# Pairing a minibinder with a strand of glucose-6-phosphate isomerase

The exposed edge of a β-strand poses a mixed chemical problem. Its backbone offers hydrogen bonds in a fixed geometry, while the side chains around it may be greasy, polar or charged, and a binder has to accommodate them together. Our site is such an edge, on glucose-6-phosphate isomerase from Lactobacillaceae.

The target sequence: MDTRLNTDGDLVGDVTTGETHKGALRDLMLAPESFRDGEQDDIAYWVESDHNGVEQGQSGGLFFGVSHLHAGTVGDEFIFTRGHYHEARDTGEYYWGLAGDGLLLLHFDDGNEKLLPIGPGIVRYIPGNVAHRLINIGDDTLSVGAVWQAVSGHDYRGALVFKSHVMKTGEGYRVINK

The starting minibinder, 63 residues long: MWRITFLPKRRGLGRSSPLRSSISRGGLTIRIYEDEVVAELDDLEELLAFVDEIEAIFRRARR

Predicted structure:
């Protein structure tokens, strides 16, 4: 069965889908008290991945996936992925935008952070030893393709390192950090 | 020191742009750059109280 990537960024075929609900983001947000009743159960984002029979940790293996983030906010804060380092710290990854308007938040070991636009036509290399998180600042679903190494793994302790909070405003966006 | 940075959607954070002007009053500093406006203050609650004023500065600077 062929895995297909359609023009809207959906990955179709023999793929695995994982979902993350907004409640998983509560303790990562600037204002966790902003949740409305029941909002924690809404889906924040989902990931479709194709491992193509490659085992986790297999040398030379690559995985292909697409992350999809719903548009919108909790309170004033845009929807984002939990974020992570790779378990094999010094492994890079490629992201590329398929649909929507987003930001790639990078957290470096020295504590500095960058926000890089991502959307259709934009390819981003994420070096090893950098925690990364996607943020949907658009009005529609953000879809971002990714290729990562089968040896990489995910270290979600990295979800706790991010300093920057990206908030909706009337024009553009605003970033709050310390 | 807390910081709020206002940016257009196409602009990322982490690159510098030319500083055009700044306003300082008490502990609040507002720096107006070509593509962004940056406000800093030690207290978050006080800084958030200025959000609407800083946003208005950002909108005017984009004309």
């Amino acid at each position: 069965m062929d895995t297909r990537l359609n023009t809207d960024g959906d990955l179709v075929g023999d793929v695995t889908t994982g979902e993350t609900h907004k409640g998983a983001l509560r303790d990562l947000m600037l204002a966790p008290e902003s949740f409305r009743d029941g909002e924690q159960d809404d889906i924040a984002y989902w990931v479709e991945s194709d491992h193509n029979g490659v085992e986790q940790g297999q040398s030379g293996g690559l995985f292909f996936g697409v992350s999809h983030l719903h548009a919108g906010t909790v309170g004033d804060e845009f929807i984002f992925t939990r974020g992570h380092y790779h378990e094999a710290r010094d492994t890079g990854e490629y992201y590329w935008g398929l649909a929507g308007d987003g930001l790639l938040l990078l957290h470096f070991d020295d504590g500095n952070e960058k926000l890089l636009p991502i959307g259709p036509g934009i390819v981003r290399y994420i070096p090893g030893n950098v925690a990364h998180r996607l943020i949907n600042i658009g009005d529609d679903t953000l879809s971002v393709g990714a290729v990562w190494q089968a040896v990489s793994g995910h270290d979600y302790r990295g979800a706790l390192v991010f300093k920057s909070h990206v908030m909706k405003t009337g024009e553009g966006y605003r970033v709050i950090n310390k | 020191m807390w910081r709020i940075t206002f940016l257009p959607k196409r602009r990322g954070l982490g690159r510098s742009s030319p500083l055009r002007s700044s306003i300082s009053r008490g502990g609040l500093t507002i720096r107006i750059y070509e593509d962004e406006v940056v406000a800093e203050l030690d207290d978050l609650e006080e800084l958030l109280a200025f959000v609407d004023e800083i946003e208005a500065i950002f909108r005017r600077a984009r004309r």

All structures and changes in binding described here are computed, and none is measured.

The binder's first strand pairs with the target from Tyr173 to Asn177. The loop that follows reaches target Leu115 and Ile137, and a helix lies beside the target's turn from Thr169 to Gly172. Each trial mutates the best design so far, called the parent, and is compared with it.

## The helix and loop flanking the strand

Binder Glu55, on the helix, hydrogen-bonds to target Thr169 and the backbone of Gly170. What happens when E55R reverses its charge? Predicted binding is greatly reduced, and the binder cannot be placed reliably. A carboxylate accepts hydrogen bonds whereas arginine donates them, so the turn probably loses a suitable partner.

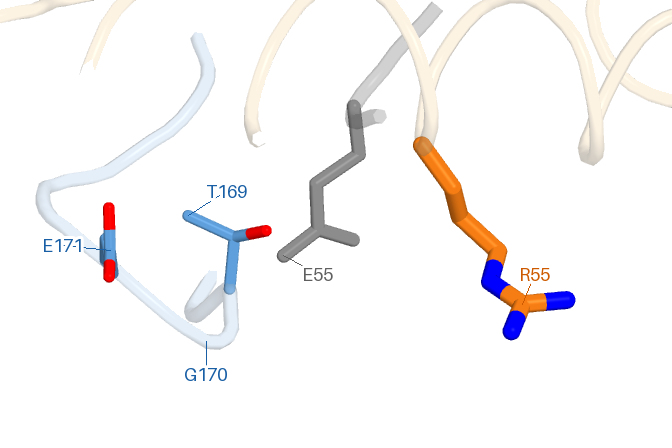
E55R laid onto the parent's pose near target Thr169, Gly170 and Glu171, with the old side chain gray, the new one orange and target residues blue. Only one of the repeated predictions is pictured each time, with dashes for its possible hydrogen bonds; the discussion ignores those that don't recur across predictions.

In the loop, binder Leu13 shares a backbone hydrogen bond with target Leu115 and rests against Leu115 and Val175. What does L13G do? It brings a large predicted loss and leaves the binding position uncertain. Glycine removes the nonpolar side chain and may also loosen the backbone.

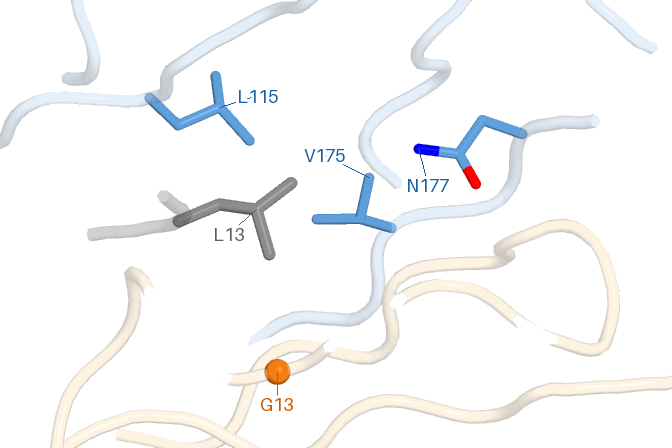
L13G laid onto the parent's pose near target Leu115, Val175 and Asn177.

Binder Phe58, on the helix, only grazes target Glu171. How does F58H fare? It ranks far worse, with no dependable model of the complex. So light a contact hardly explains this, though the more polar histidine might disturb the binder's own packing.

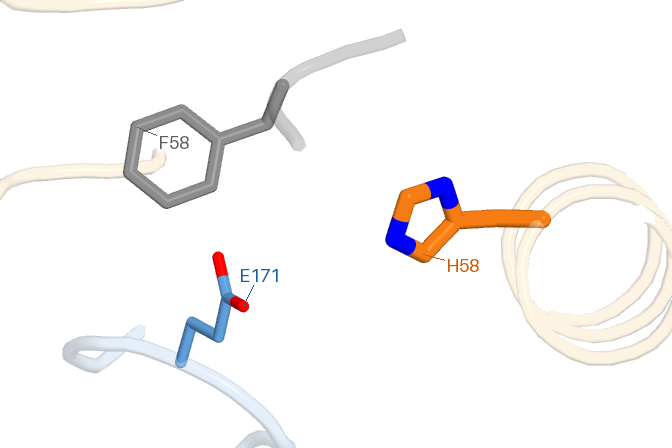
F58H laid onto the parent's pose near target Glu171.

What follows from G12Y, at a loop glycine that lightly brushes target Leu115, Pro117 and Tyr173? Predicted affinity is much lower, and no clear arrangement emerges. The loop may need glycine's small size or the unusual backbone angles it allows.

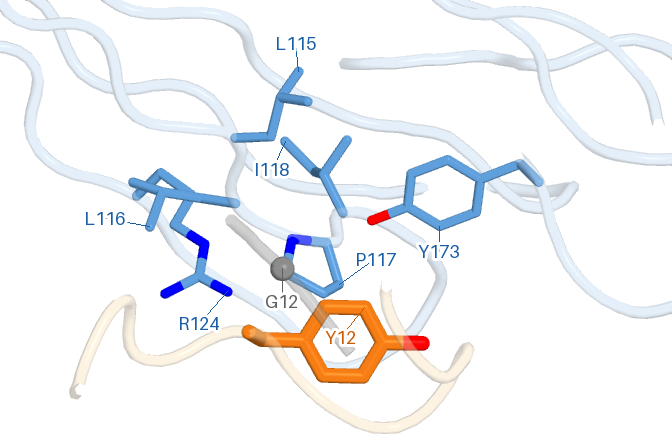
G12Y laid onto the parent's pose, with target residues including Leu115, Pro117 and Tyr173.

Binder Arg15, farther along the loop, has no lasting contact with the target. What comes of reversing its charge with R15E? Predicted binding is improved, and this variant becomes the parent. Glu15 finds no steady partner either, and binder Leu13 loses its packing against target Val175, so the contacts do not explain the gain. Less repulsion within this arginine-rich loop is one possibility.

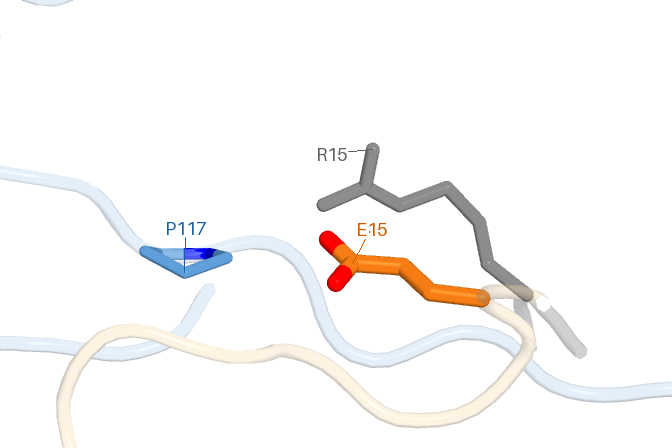
R15E near target Pro117.

Binder Leu13 still packs against target Leu115 and bonds to its backbone. How does L13N, similar in size but polar, compare? The predicted loss is large, and the binder's placement becomes unreliable. Taken with the glycine result, this suggests that leucine's nonpolar surface matters.

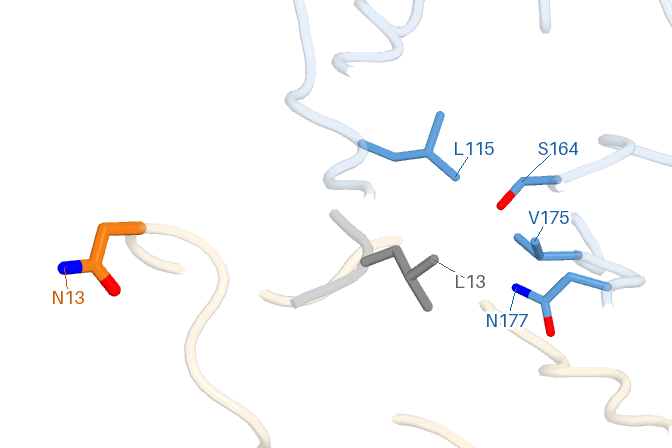
L13N laid onto the parent's pose near target Leu115, Ser164, Val175 and Asn177.

Binder Lys9 lies against target Ile137 and Gly172, binder Gly12 skims Leu115, Pro117 and Tyr173, and Leu44 on the helix just reaches target Leu30 and Ile176. Where does K9N+G12M+L44M rank? It falls far below the parent, without a trustworthy bound structure. Bulk at position 12 is again a suspect, but the mutations cannot be judged separately.

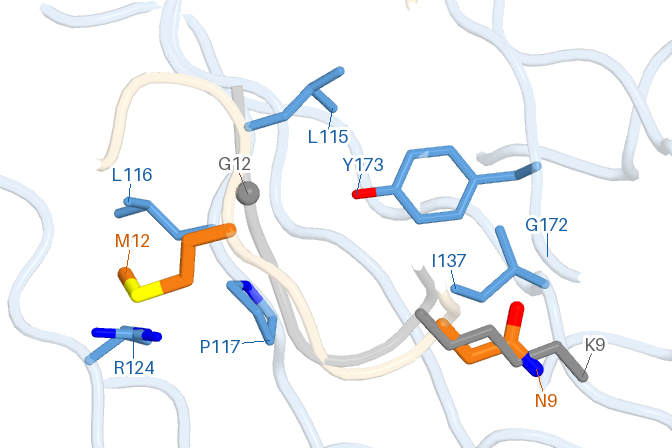
K9N and G12M, with target residues including Leu115, Pro117, Ile137 and Gly172.

## The paired strand and its neighbours

Binder Leu7 pairs its backbone with target Tyr173 and also packs against that residue. What does an aromatic ring, L7F, do here? Predicted affinity is lower. Phe7 keeps these contacts and adds target Val175, but the loop rearranges. Binder Lys9 gains a salt bridge to target Asp139 and leaves Gly172. Binder Arg11 trades its backbone hydrogen bond to target Tyr173 for side-chain bonds to Tyr173 and the Leu115 backbone, while binder Leu13 loses its backbone bond to Leu115. The disturbance plausibly costs more than the new contacts return.

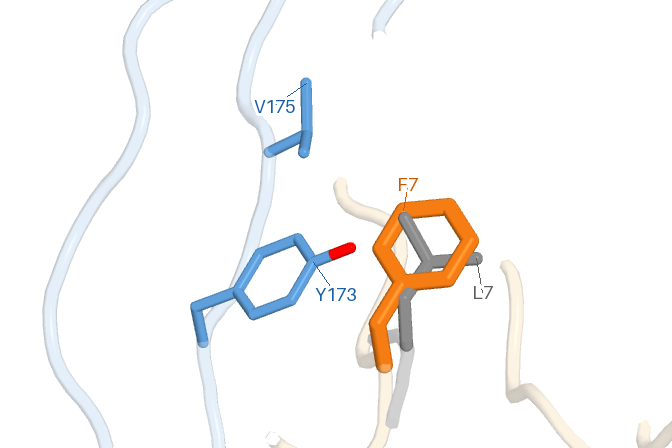
L7F near target Tyr173 and Val175.

Binder Arg3, in the strand, meets target Asn177 backbone to backbone. What if R3A trims its side chain? Predicted binding drops sharply, and the complex is no longer well defined. Alanine could make the same backbone bond, so arginine probably contributes something more, perhaps support for the strand.

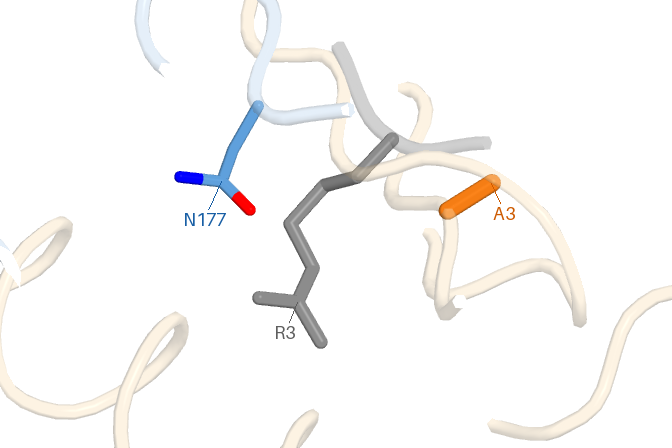
R3A near target Asn177.

Binder Leu7 sits on target Tyr173, binder Leu13 on Leu115, and Val51 of the helix on target Arg174. What is the effect of L7F+L13E+V51D? The result is a large predicted loss. Asp51 keeps the packing and adds a salt bridge with Arg174, and Phe7 again reaches target Val175, but Glu13 holds no steady contact. Binder Lys9 leaves target Ile137 and Gly172 for a salt bridge with Asp139. Loosening the loop may outweigh the added charge pairs, though no single mutation can be blamed.

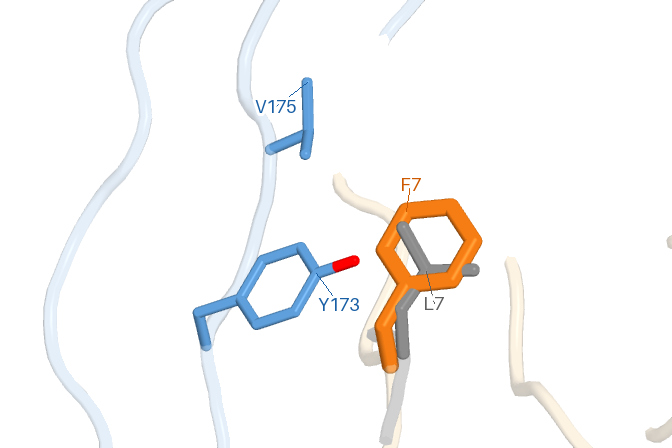
L7F near target Tyr173 and Val175.

How does the small hydroxyl side chain of E55S fare where binder Glu55 bonds to target Thr169 and the Gly170 backbone? The variant ranks far worse and has no convincing position on the target. Serine can accept hydrogen bonds but is short and neutral. With the arginine result, this suggests a need for glutamate's reach, its charge, or both.

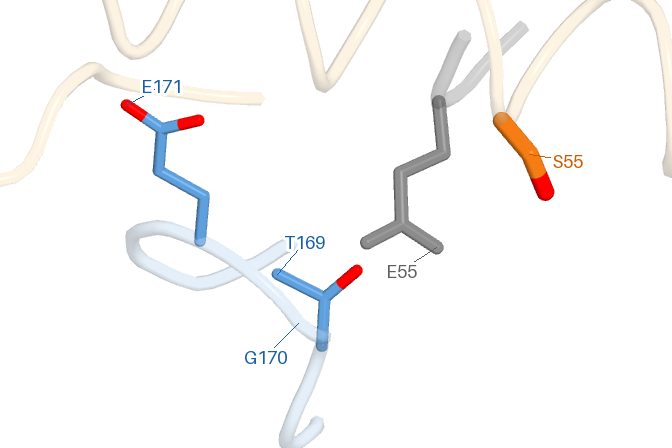
E55S laid onto the parent's pose near target Thr169, Gly170 and Glu171.

## Where strand and loop meet

Binder Arg10, in the loop, makes only glancing contact with target Pro117. Which way does R10N move the prediction? It gives a predicted gain and joins R15E in the parent. Asn10 touches Pro117 just as lightly, so the contacts offer no explanation. Asparagine may suit the bend of the loop, or the reduced positive charge may help.

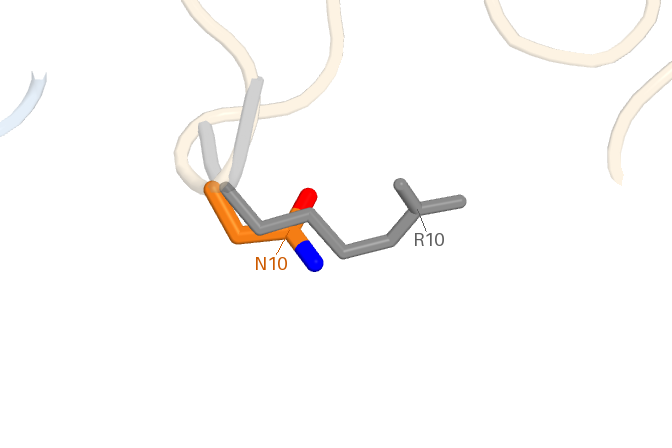
R10N, with no target residue close enough to be drawn.

Binder Met1 brushes target Asn177 and Lys178, and binder Leu7 pairs with Tyr173. Binder Lys9, lying against target Ile137 and Gly172, now also hydrogen-bonds to the Ile137 backbone. What does M1E+L7V+K9I bring? Predicted affinity is far lower, and the binding geometry is unresolved. Isoleucine cannot make lysine's side-chain hydrogen bond and valine has less reach than leucine, but any of these mutations could contribute.

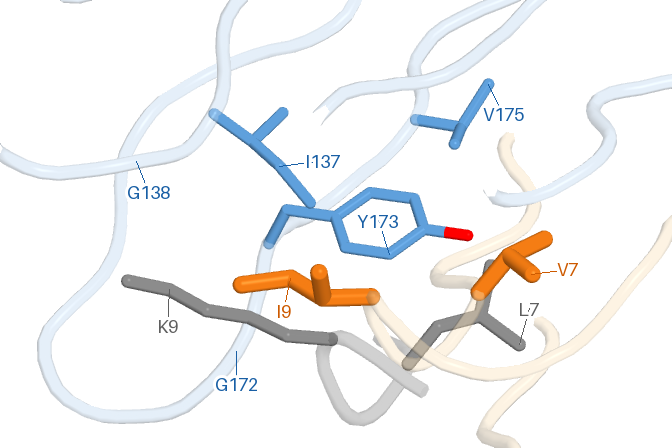
L7V and K9I laid onto the parent's pose, with target residues including Ile137, Gly172 and Tyr173.

Binder Arg11 uses its backbone to hydrogen-bond to target Tyr173. What happens with R11Q? Predicted binding is greatly reduced. Gln11 keeps that bond, leaving the loss unexplained by contacts. Arginine's length or charge may help organize the loop, and removing positive charge is evidently no general recipe here.

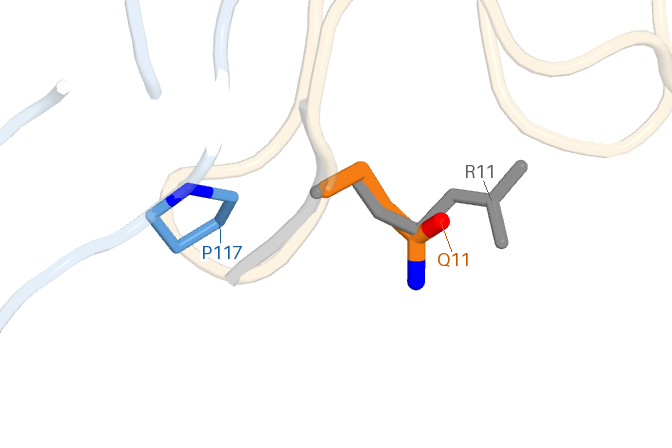
R11Q near target Pro117.

And R3K, which keeps the positive charge where the binder's strand pairs with target Asn177? It ranks far worse, although the backbone bond survives. The contacts do not show why, but the result suggests that charge alone cannot replace arginine's broad guanidinium group.

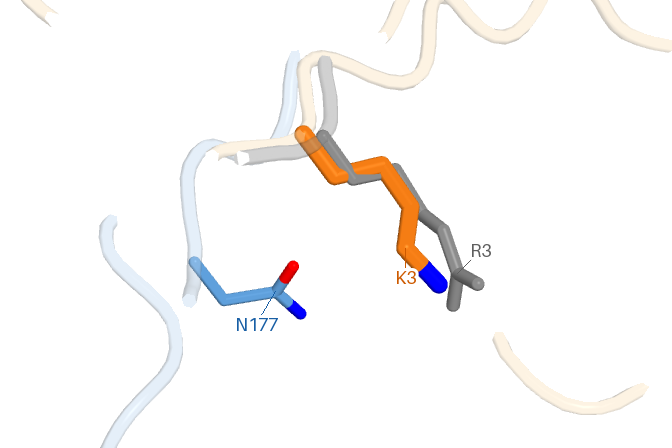
R3K near target Asn177.

## The outer loop and the faces of the strand

Binder Ser16 lies in the loop without a steady target partner. What does S16P do? Predicted affinity is higher, and the mutation is carried forward. Pro16 makes no lasting contact either, so any reason is indirect. Proline restricts the backbone and may favor a loop shape suited to binding.

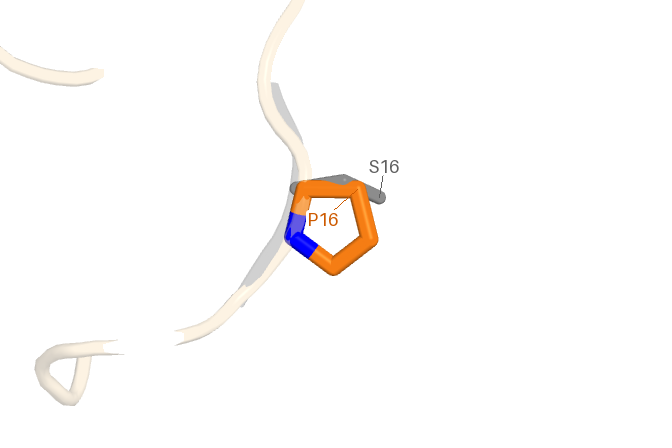
S16P, with no target residue close enough to be drawn.

Binder Phe6, in the strand, rests against target Thr169 and Arg174, while Pro18 in the loop and Ile54 in the helix have no persistent target contact. How does F6Y+P18R+I54V compare? It ranks better and becomes the parent. Tyr6 keeps the same neighbours, Arg18 and Val54 gain no steady ones, and binder Val51 no longer packs against target Arg174. A hydroxyl-bearing ring may suit this polar patch, but the predicted gain belongs to the whole set.

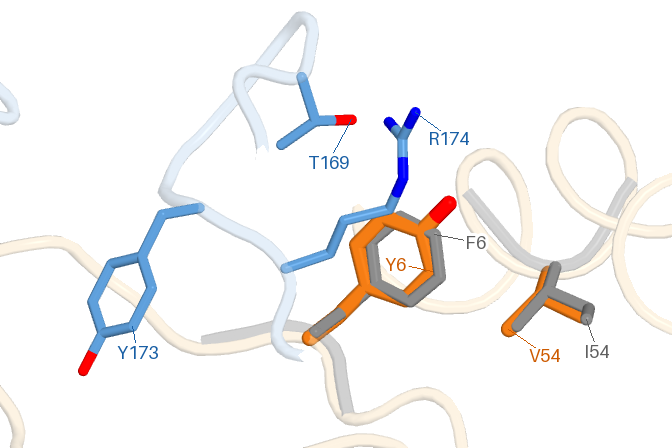
F6Y and I54V near target Thr169, Tyr173 and Arg174.

What if R3L puts a nonpolar side chain where binder Arg3 pairs with target Asn177? A large predicted loss follows, and the parent stays. Leu3 retains the backbone bond, while binder Arg59, on the helix, loses its packing against target Glu171. Since alanine, lysine and leucine all rank far below arginine, its side chain may help hold the binder's shape, though the contacts do not establish this.

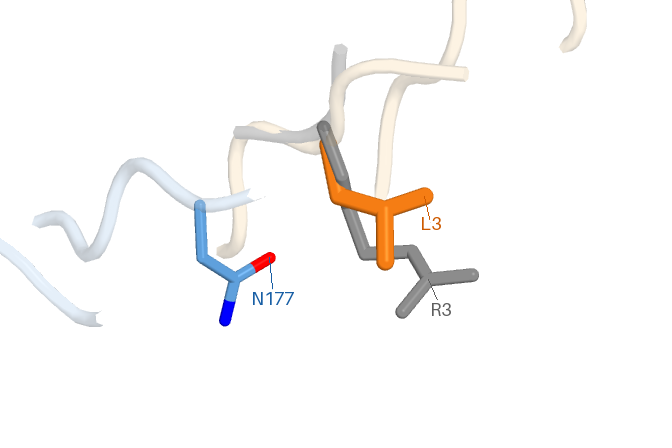
R3L near target Asn177.

## The interface as a whole

The best design carries F6Y+R10N+R15E+S16P+P18R+I54V. It ranks far better than the start, and its interface is predicted with confidence.

Its sequence: MWRITYLPKNRGLGEPSRLRSSISRGGLTIRIYEDEVVAELDDLEELLAFVDEVEAIFRRARR

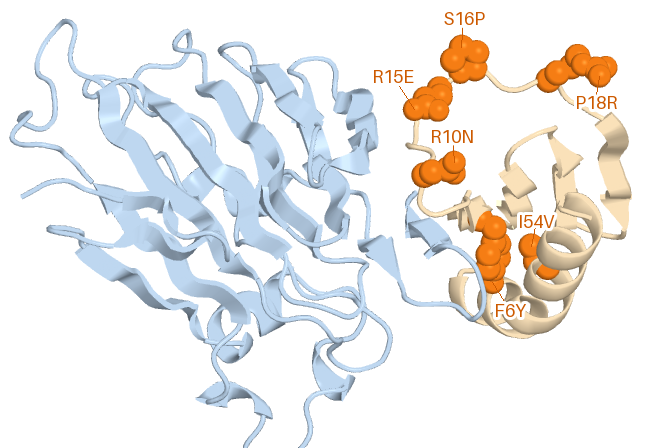
The final complex, with the target pale blue, the binder pale orange and side chains that differ from the start as orange spheres.

So what does this target want? The predictions favor a binder strand whose Arg3, Thr5 and Leu7 pair with the backbone of target Asn177, Val175 and Tyr173. They prefer arginine at position 3 and leucine at 7, and accommodate an aromatic ring at 6 against target Thr169 and Arg174. Binder Trp2 and Ile4 add nonpolar packing around target Ile176, though neither is tested by mutation.

In the binder's loop, they favor glycine at 12, arginine at 11 and a nonpolar leucine at 13 against target Leu115. Binder Lys9 reaches target Ile137, but is only ever changed alongside other residues. On the helix, they favor glutamate at 55 for the target's Thr169 and Gly170, and phenylalanine at 58. Binder Phe58, Arg59 and Arg62 all lie against target Glu171, with Arg62 forming a salt bridge.

The predictions argue against bulk at binder position 12, tiny or polar residues at 13, and replacing Arg3, Arg11, Glu55 or Phe58. Extra contacts that come with a displaced loop also rank worse. The predicted gains traceable to single mutations all lie at loop positions 10, 15 and 16, which have little or no contact with the target, so the favored approach is to preserve the anchoring residues and adjust the loop around them.